# Changing a minibinder against the RES domain-containing protein of Owenweeksia hongkongensis

Target: MKLYRITHPNHAYDISGMGAKLYGGRWNSEGKAVVYTASTISLAMLETMTHTDVEWLRKPFSLNILSIPDHLHIQKLTEDKLTSDWRNFPYSPSTVEYGDNWIDNRLTAILQVPSAVNSFESNFLLNPLHPDFYQIKVEEVKEIKFDLRLVL

Starting binder: MSEEEEMISLLREFLRQRGLSDLLDEAREVVRRHFERGQKKSAILTARRVLREYHGVDIPLEEMFEFLRQKGFDHVAEEVEEAAEYRAERAI

Predicted starting complex, target first:
């Protein structure tokens, strides 16, 4: 299976979870390393566009393509386990606390979560501290640019 | 002065200079909640995003960086710039 992660070029190949550890996110508190990925390249682009300033989107990014072995267990979180405010910004405690618990208890290497941006697709969280994480590889990195009509 | 109080003081002055003092209470509450939850490094960027999304106030990051440096808070400006650089990869 392939998963997709868009980063600043300076962070190409980095799956340490350092950005989430330093600054938190929808699914984690500061201090917890976790890798955020999307199920498709288009979803990764949509997620980036919703959270990145327009002037930054005019510059190239790095598309990281990850390979996931088929034998790795994927835990799935469905929306019915979350409070109705889970899509909000600032982030709901419901999603942050769930992610923190999954990270801390090393339940699985991979957690499938709903996308706040596209309800028909999923995002995938990867726990770099899980014993099975070493099997996940950055297969390829490519330059990716947003179409200028999307960032006007 | 605590880090939280320092950040709120910077926000107050920044908003005042731009005629946006009426938004201070909301921005302060965002920062306070972030510090309470241990998310202090992203607090000012979150406050900025709340102003944009809910009030239509777009504060360019470069203006925020220049303000912080002019007030002698280069270390805060560096943290904010680094956090913005990481936003693409943790934006889900």
């Amino acid at each position: 299976m392939k998963l997709y992660r868009i980063t600043h070029p300076n962070h190409a190949y980095d799956i340490s979870g350092m950005g989430a550890k330093l600054y938190g996110g929808r699914w984690n508190s500061e201090g917890k390393a976790v890798v955020y990925t999307a199920s498709t390249i288009s979803l990764a682009m949509l997620e980036t566009m919703t959270h990145t300033d327009v002037e930054w989107l005019r510059k190239p990014f790095s598309l990281n393509i990850l390979s996931i072995p088929d034998h790795l267990h994927i835990q799935k979180l469905t929306e019915d386990k979350l409070t109705s405010d889970w899509r909000n910004f600032p982030y709901s405690p419901s999603t942050v606390e769930y992610g923190d618990n999954w990270i801390d208890n090393r339940l699985t290497a991979i957690l499938q979560v709903p996308s706040a941006v596209n309800s028909f697709e999923s995002n995938f969280l990867l726990n770099p501290l899980h014993p099975d994480f070493y099997q996940i590889k950055v297969e390829e990195v490519k330059e990716i640019k947003f179409d200028l009509r999307l960032v006007l | 002065m605590s880090e939280e109080e320092e950040m709120i003081s910077l926000l107050r002055e920044f908003l005042r200079q731009r005629g946006l003092s009426d938004l201070l209470d909301e921005a302060r509450e965002v920062v306070r909640r972030h510090f309470e939850r241990g998310q202090k490094k992203s607090a000012i960027l979150t406050a900025r995003r709340v102003l944009r999304e809910y009030h239509g106030v777009d504060i360019p990051l470069e203006e925020m960086f220049e303000f912080l440096r002019q007030k002698g808070f280069d270390h805060v400006a560096e943290e904010v710039e680094e956090a913005a650089e990481y936003r693409a990869e943790r934006a889900i």

Every structure and outcome here comes from computational prediction, not from an assay.

## Round 1: S42L+R48I

S42L+R48I seems to diminish predicted affinity. In helix 3, binder Ser42 makes a backbone hydrogen bond to target Glu30, and binder Arg48 forms a salt bridge with target Asp53. Leu42 rests against target Tyr23 instead, while Ile48 finds no steady partner. Losing these polar links may explain the decline, and the starting binder remains the parent sequence.

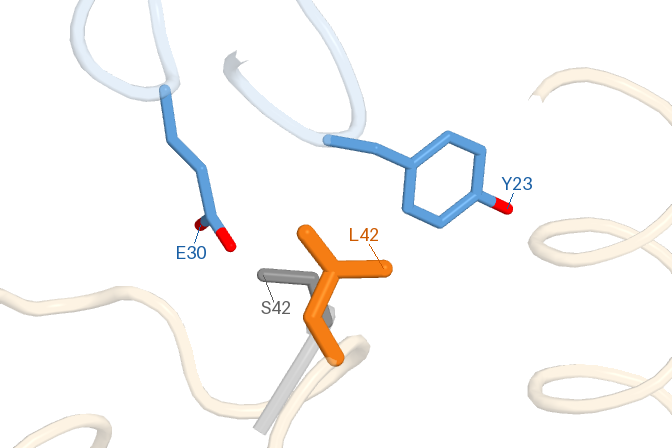
S42L near target Tyr23 and Glu30, with the old side chain gray, the new one orange and target residues blue. Here and below, any dashes link polar atoms that lie close in one sampled model; the text counts only contacts that most of the models share.

## Round 2: G38S+E89D

With G38S+E89D, predicted binding is about level with the parent sequence, which stays. Binder loop position 38 only grazes target Glu30 either way. In helix 5, Asp89 gives up Glu89's salt bridge to target Arg5, but keeps the hydrogen bond to His11 and adds one to the His8 backbone, a plausibly even trade.

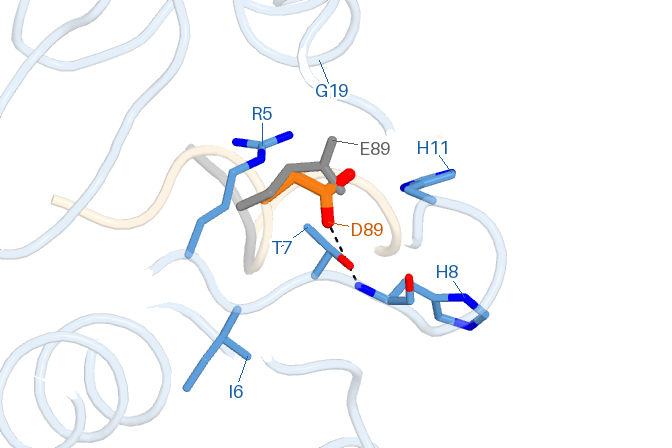
E89D among target Arg5, Thr7, His8 and His11.

## Round 3: R49L+I92A

Here's what R49L+I92A does: it raises predicted affinity. In binder helix 3, Leu49 lies against target His51 and Phe89 as Arg49 did, without the hydrogen bond to His51. A nonpolar side chain may suit those rings better. At the binder's tail, Ala92 still contacts target Arg26 and Tyr36 but leaves Asn123. Both changes enter the parent sequence, their separate contributions unknown.

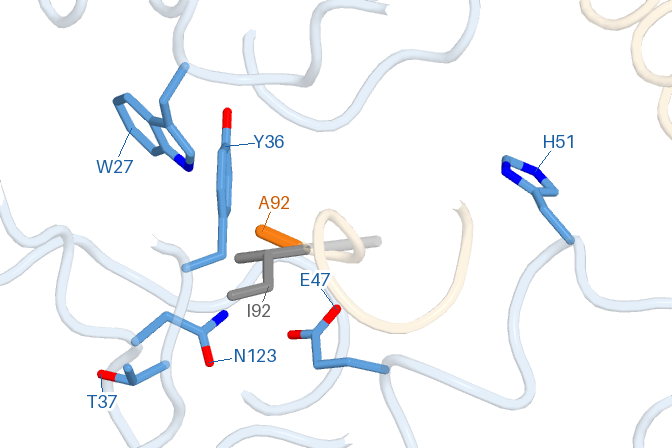
I92A near target Tyr36, Glu47 and Asn123.

## Round 4: Q39P+A92T

Q39P+A92T seems to diminish predicted affinity sharply. Binder loop residue Gln39 sits against target Glu30, whereas Pro39 shifts to Tyr23. Binder Thr92 trades target Tyr36 for Glu47, Thr50 and His51. Those new contacts do not explain the loss, though proline might distort the approach to helix 3. Neither change is kept.

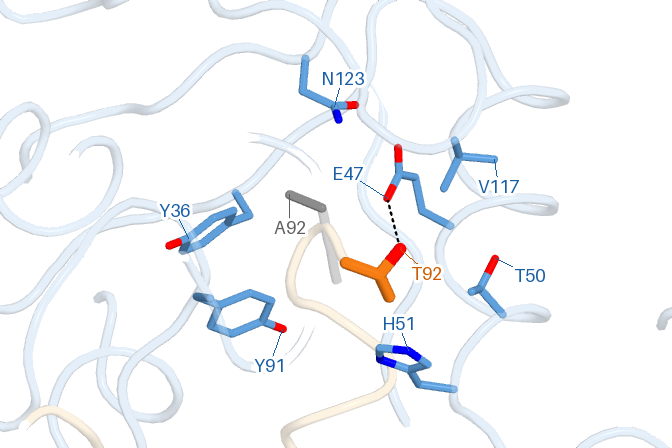
A92T near target Tyr36, Glu47, Thr50 and His51.

## Round 5: A84M+E85V

A84M+E85V is predicted to fall far below the parent sequence and is dropped. In binder helix 5, Ala84 touches target Trp56, and Glu85 touches Trp56 and His8. The variant cannot be placed reliably on the target, so its contacts are unknown. Methionine may crowd the tryptophan, or valine may weaken the helix.

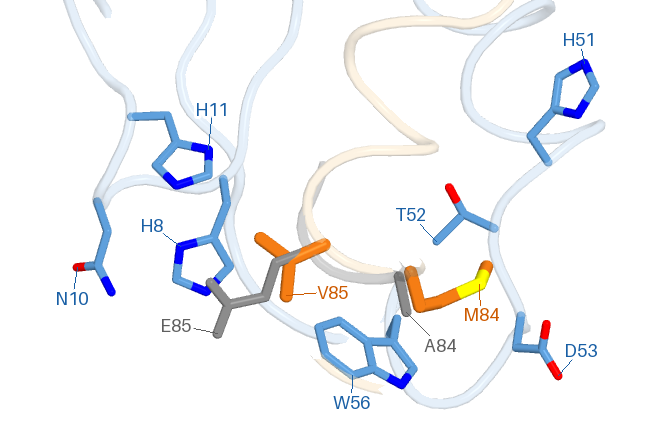
A84M+E85V near target His8 and Trp56.

## Round 6: V50E+A88S

V50E+A88S lowers predicted affinity. In helix 3, binder Val50 covers target Phe89 and Pro90, but Glu50 holds only Phe89, and its charge probably suits this nonpolar patch poorly. In helix 5, binder Ser88 stays against target Phe61 like Ala88, adding contact with Thr48 and a hydrogen bond to the Ile6 backbone. The salt bridge from binder Arg52 to target Asp53 also disappears. The parent sequence stands.

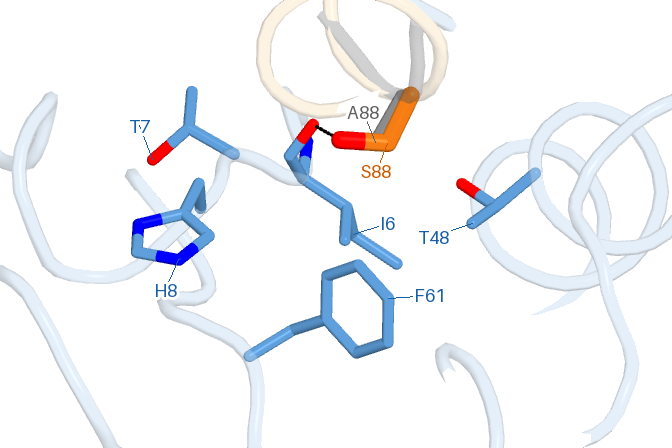
A88S among target Ile6, Thr48 and Phe61.

## Round 7: L61V+E82D

L61V+E82D seems to enhance predicted affinity. Both side chains shorten yet keep their partners: binder Val61 in helix 4 meets target Asp53 and Trp56, and binder Asp82 in helix 5 hydrogen-bonds to target Tyr23. Elsewhere, binder Glu53 reaches target Phe89 and binder Glu62 reaches Trp56, suggesting a closer fit. The pair joins the parent sequence.

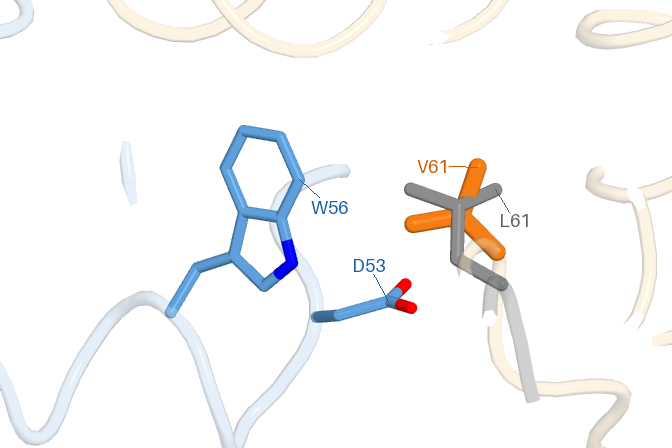
L61V beside target Asp53 and Trp56.

## Round 8: R37Q+Q39I

R37Q+Q39I is a predicted step down from the parent sequence and is discarded. Binder position 37, in helix 2, only brushes target Pro93 before and after, and Ile39 leans on target Glu30 as Gln39 did. The previous round's new packing on target Phe89 and Trp56 is lost, though the local contacts do not show why.

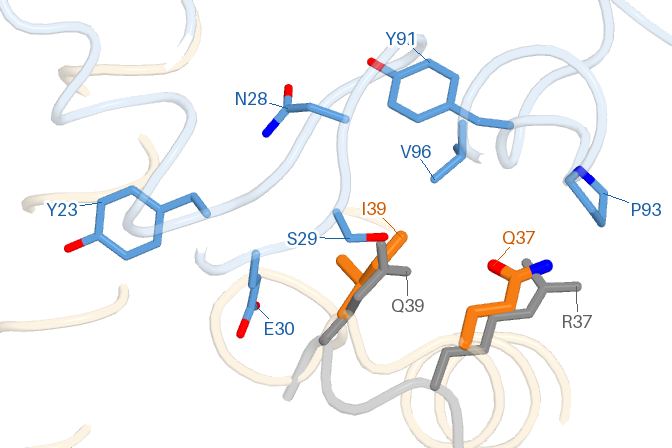
R37Q+Q39I near target Glu30, Tyr91 and Pro93.

## Round 9: V61I+A92G

Here's what V61I+A92G does: it lowers predicted affinity. Binder Ile61 keeps valine's contacts with target Asp53 and Trp56. Binder Gly92 loses Ala92's contact with target Thr50, and one backbone hydrogen bond moves from Arg26 to Trp27. Binder Glu53 and Glu62 again lose their packing. Extra bulk at 61 or a floppier tail could be responsible, and neither change is kept.

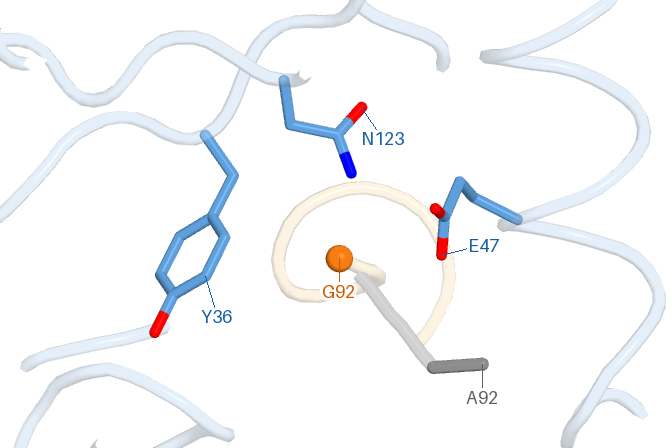
A92G near target Tyr36, Glu47 and Asn123, with the old binder laid onto the new pose.

## Round 10: K41E+A83L

K41E+A83L seems to diminish predicted affinity severely. Binder Lys41, in helix 3, lies against target Tyr23 and Glu30, and binder Ala83, in helix 5, also meets Tyr23. No dependable pose emerges for the variant. Glu41 might repel Glu30, and Leu83 might crowd the tyrosine. The parent sequence stays.

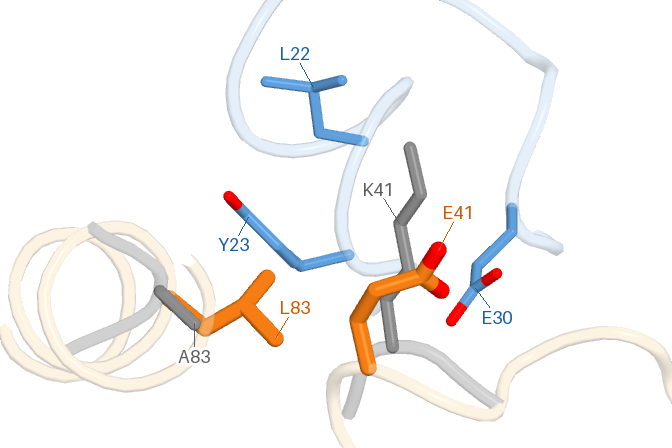
K41E+A83L near target Leu22, Tyr23 and Glu30, with the variant laid onto the earlier design's pose.

## Round 11: E53D+E89F

E53D+E89F is a large predicted regression from the parent sequence and is set aside. In helix 3, binder Asp53 scarcely reaches target Phe89, which Glu53 rested on. Binder Phe89 still touches target Arg5 and Thr7, but cannot form Glu89's salt bridge to Arg5 or its hydrogen bond to His11. That polar pocket probably prefers an acid.

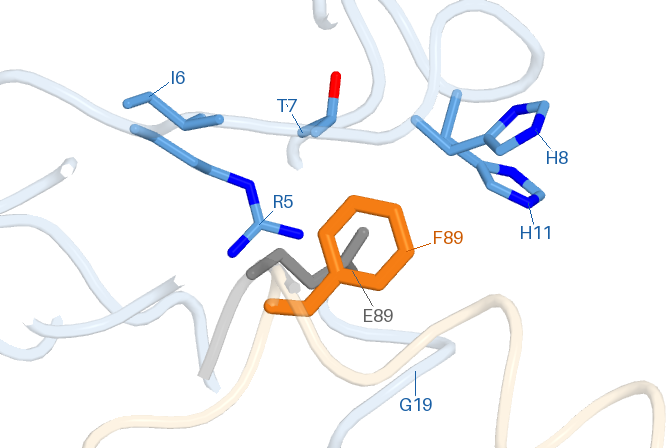
E89F among target Arg5, Thr7 and His11.

## Round 12: K41R+D58Y

K41R+D58Y raises predicted affinity. Binder Arg41 keeps lysine's contacts with target Tyr23 and Glu30 and extends to Leu22. Binder loop residue Asp58 has no steady partner, whereas Tyr58 lies along target Asp53, Val54 and Glu55 and hydrogen-bonds to Glu55. Replacing an acid with an aromatic ring plausibly suits this acidic stretch. Either change could be the source of the gain, and both enter the parent sequence.

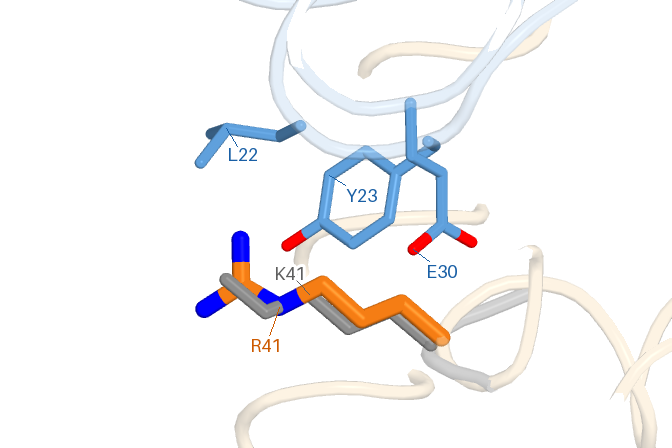
K41R beside target Leu22, Tyr23 and Glu30.

## Round 13: R37Q+E89D

R37Q+E89D seems to leave predicted affinity intact. Binder Gln37 loosens arginine's contact with target Pro93. Binder Asp89 this time keeps the salt bridge to target Arg5, along with the His11 hydrogen bond, and also reaches the His8 backbone. As in round 2, either acid appears to serve. The parent sequence is unchanged.

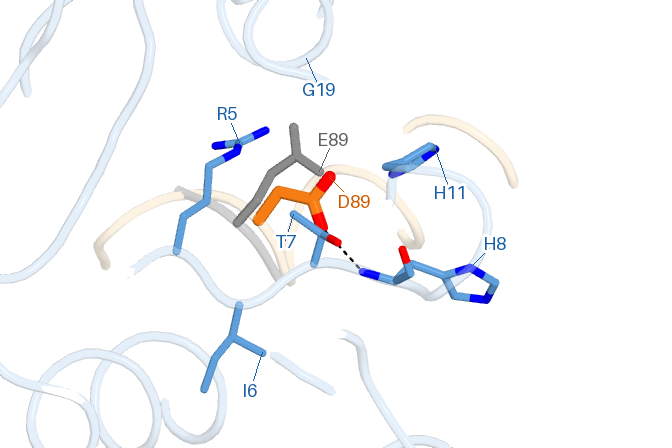
E89D among target Arg5, Thr7, His8 and His11.

## Round 14: K40I+R90W

K40I+R90W ranks far below the parent sequence in predicted binding and is dropped. Binder Lys40, in helix 3, makes a backbone hydrogen bond to target Glu30. In the binder's tail, Arg90 hydrogen-bonds to the backbone of target Gly19 and Gly24 and touches Ala20 and Tyr36. The variant's placement is too uncertain to read, though a rigid tryptophan may not fit where arginine does.

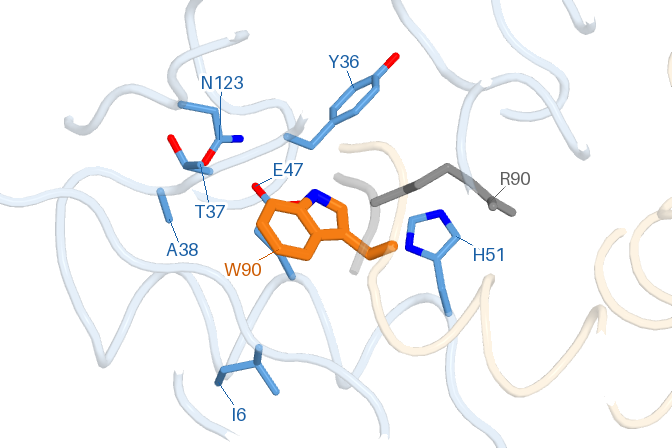
R90W near target Tyr36, Glu47 and His51.

## Round 15: A83L+A84V

Here's what A83L+A84V does: it lowers predicted affinity greatly. Binder Leu83 and Val84 still meet target Tyr23 and Trp56 respectively, as the alanines did. However, binder Asp82 loses its hydrogen bond to Tyr23, Val61 leaves Trp56, and Leu49 leaves target His51. The larger side chains may wedge helix 5 out of position. Both alanines stay.

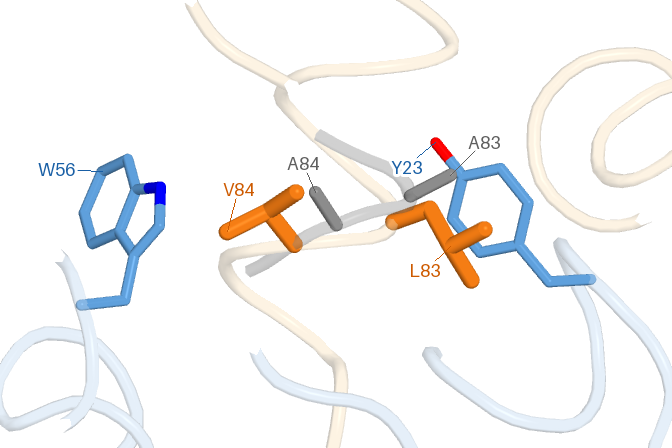
A83L+A84V against target Tyr23 and Trp56.

## Round 16: E62L+A84L

E62L+A84L seems to diminish predicted affinity steeply. In helix 4, binder Leu62 loses Glu62's hydrogen bond to target Trp56 and finds no replacement. Binder Leu84 still touches Trp56, but links to target Glu30 and Tyr91 break elsewhere. Methionine, valine and leucine at 84 have each accompanied a large loss, suggesting little room there, although each came with another change. The parent sequence stands.

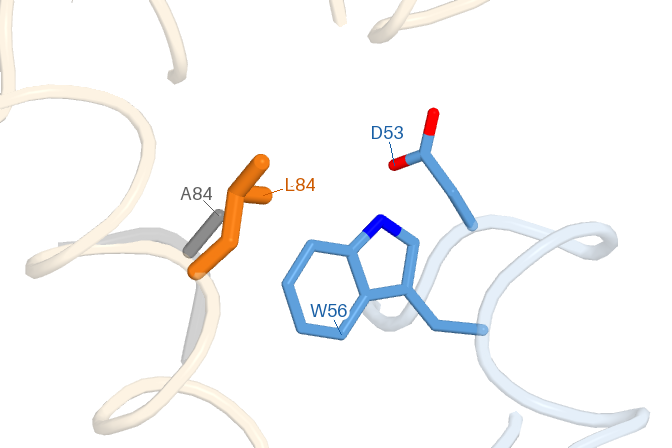
A84L beside target Asp53 and Trp56.

## Round 17: R90N+A92Q

R90N+A92Q is predicted to match the parent sequence, which stays. Binder Asn90 gives up arginine's hydrogen bonds to target Gly19 and Gly24 but still touches Tyr36. Binder Gln92 leaves target Thr50 and His51 and hydrogen-bonds to Asn123 and the Thr37 backbone. These gains may offset the losses, so the tail evidently tolerates more than alanine at 92.

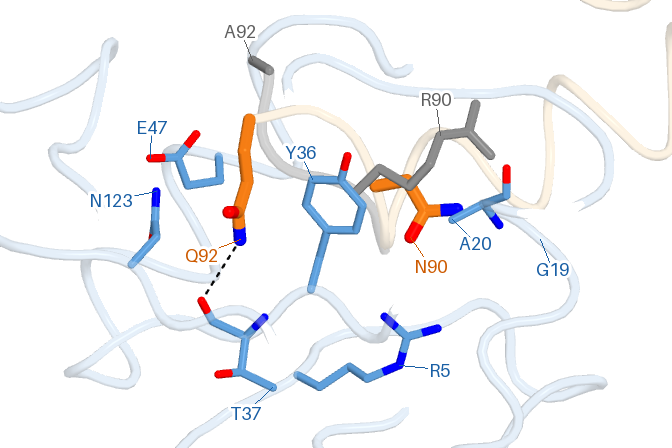
R90N+A92Q near target Gly19, Tyr36, Thr37 and Asn123.

## Round 18: E89R+A92E

E89R+A92E lowers predicted affinity substantially. Binder Arg89 keeps the hydrogen bond to target His11 but puts a positive charge beside Arg5, where Glu89 made a salt bridge. Binder Glu92 turns toward target Tyr91, leaving Arg26, Thr50 and His51. Repulsion and a displaced tail may both contribute, and neither change is kept.

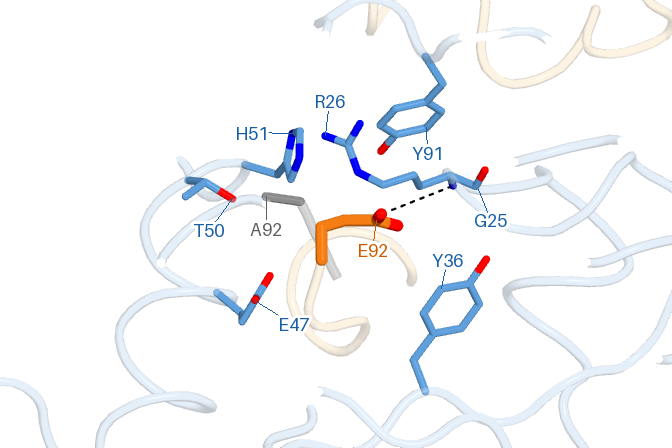
A92E near target Arg26, Glu47, His51 and Tyr91.

## What this target wants from a binder

The best design comes from round 12 and carries K41R+R49L+D58Y+L61V+E82D+A92 in place of the starting residues, the last through I92A. It has a confidently modelled interface and is predicted to bind far better than the starting binder.

Final binder: MSEEEEMISLLREFLRQRGLSDLLDEAREVVRRHFERGQKRSAILTARLVLREYHGVYIPVEEMFEFLRQKGFDHVAEEVEDAAEYRAERAA

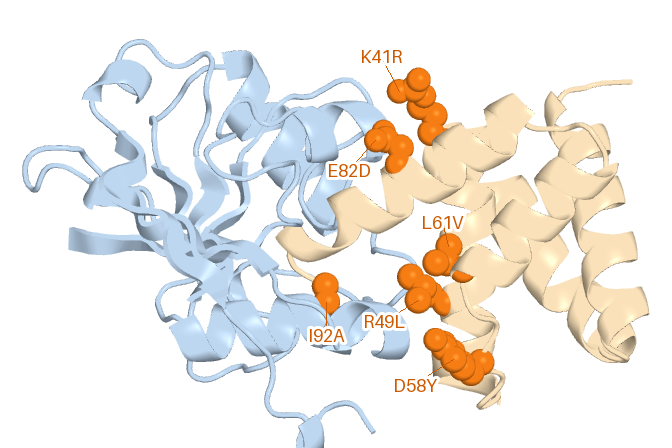
The whole final complex, with the target pale blue, the binder pale orange and side chains that differ from the start as orange spheres.

Since changes came in pairs, single-position preferences are inferences. Along binder helix 3, the predictions favor backbone hydrogen bonds from positions 40 to 42 to target Glu30, a long basic side chain at 41, and Arg48 paired with target Asp53. They favor nonpolar Leu49 and Val50 against the target's His51, Phe89 and Pro90. Along target Asp53 to Trp56, they favor binder Tyr58, a compact Val61 and a hydrogen-bonding Glu62.

In helix 5, the predictions favor Asp82 bonding to target Tyr23, alanines at 83 and 84 under target Tyr23 and Trp56, and either acid at 89 facing target Arg5 and His11. The tail does well with Arg90 and Ala92, or with Asn90 and Gln92 together.

The predictions argue against bulk at binder 83 and 84, an aromatic or basic residue at 89, acids at 41, 50 or 92, and proline at 39.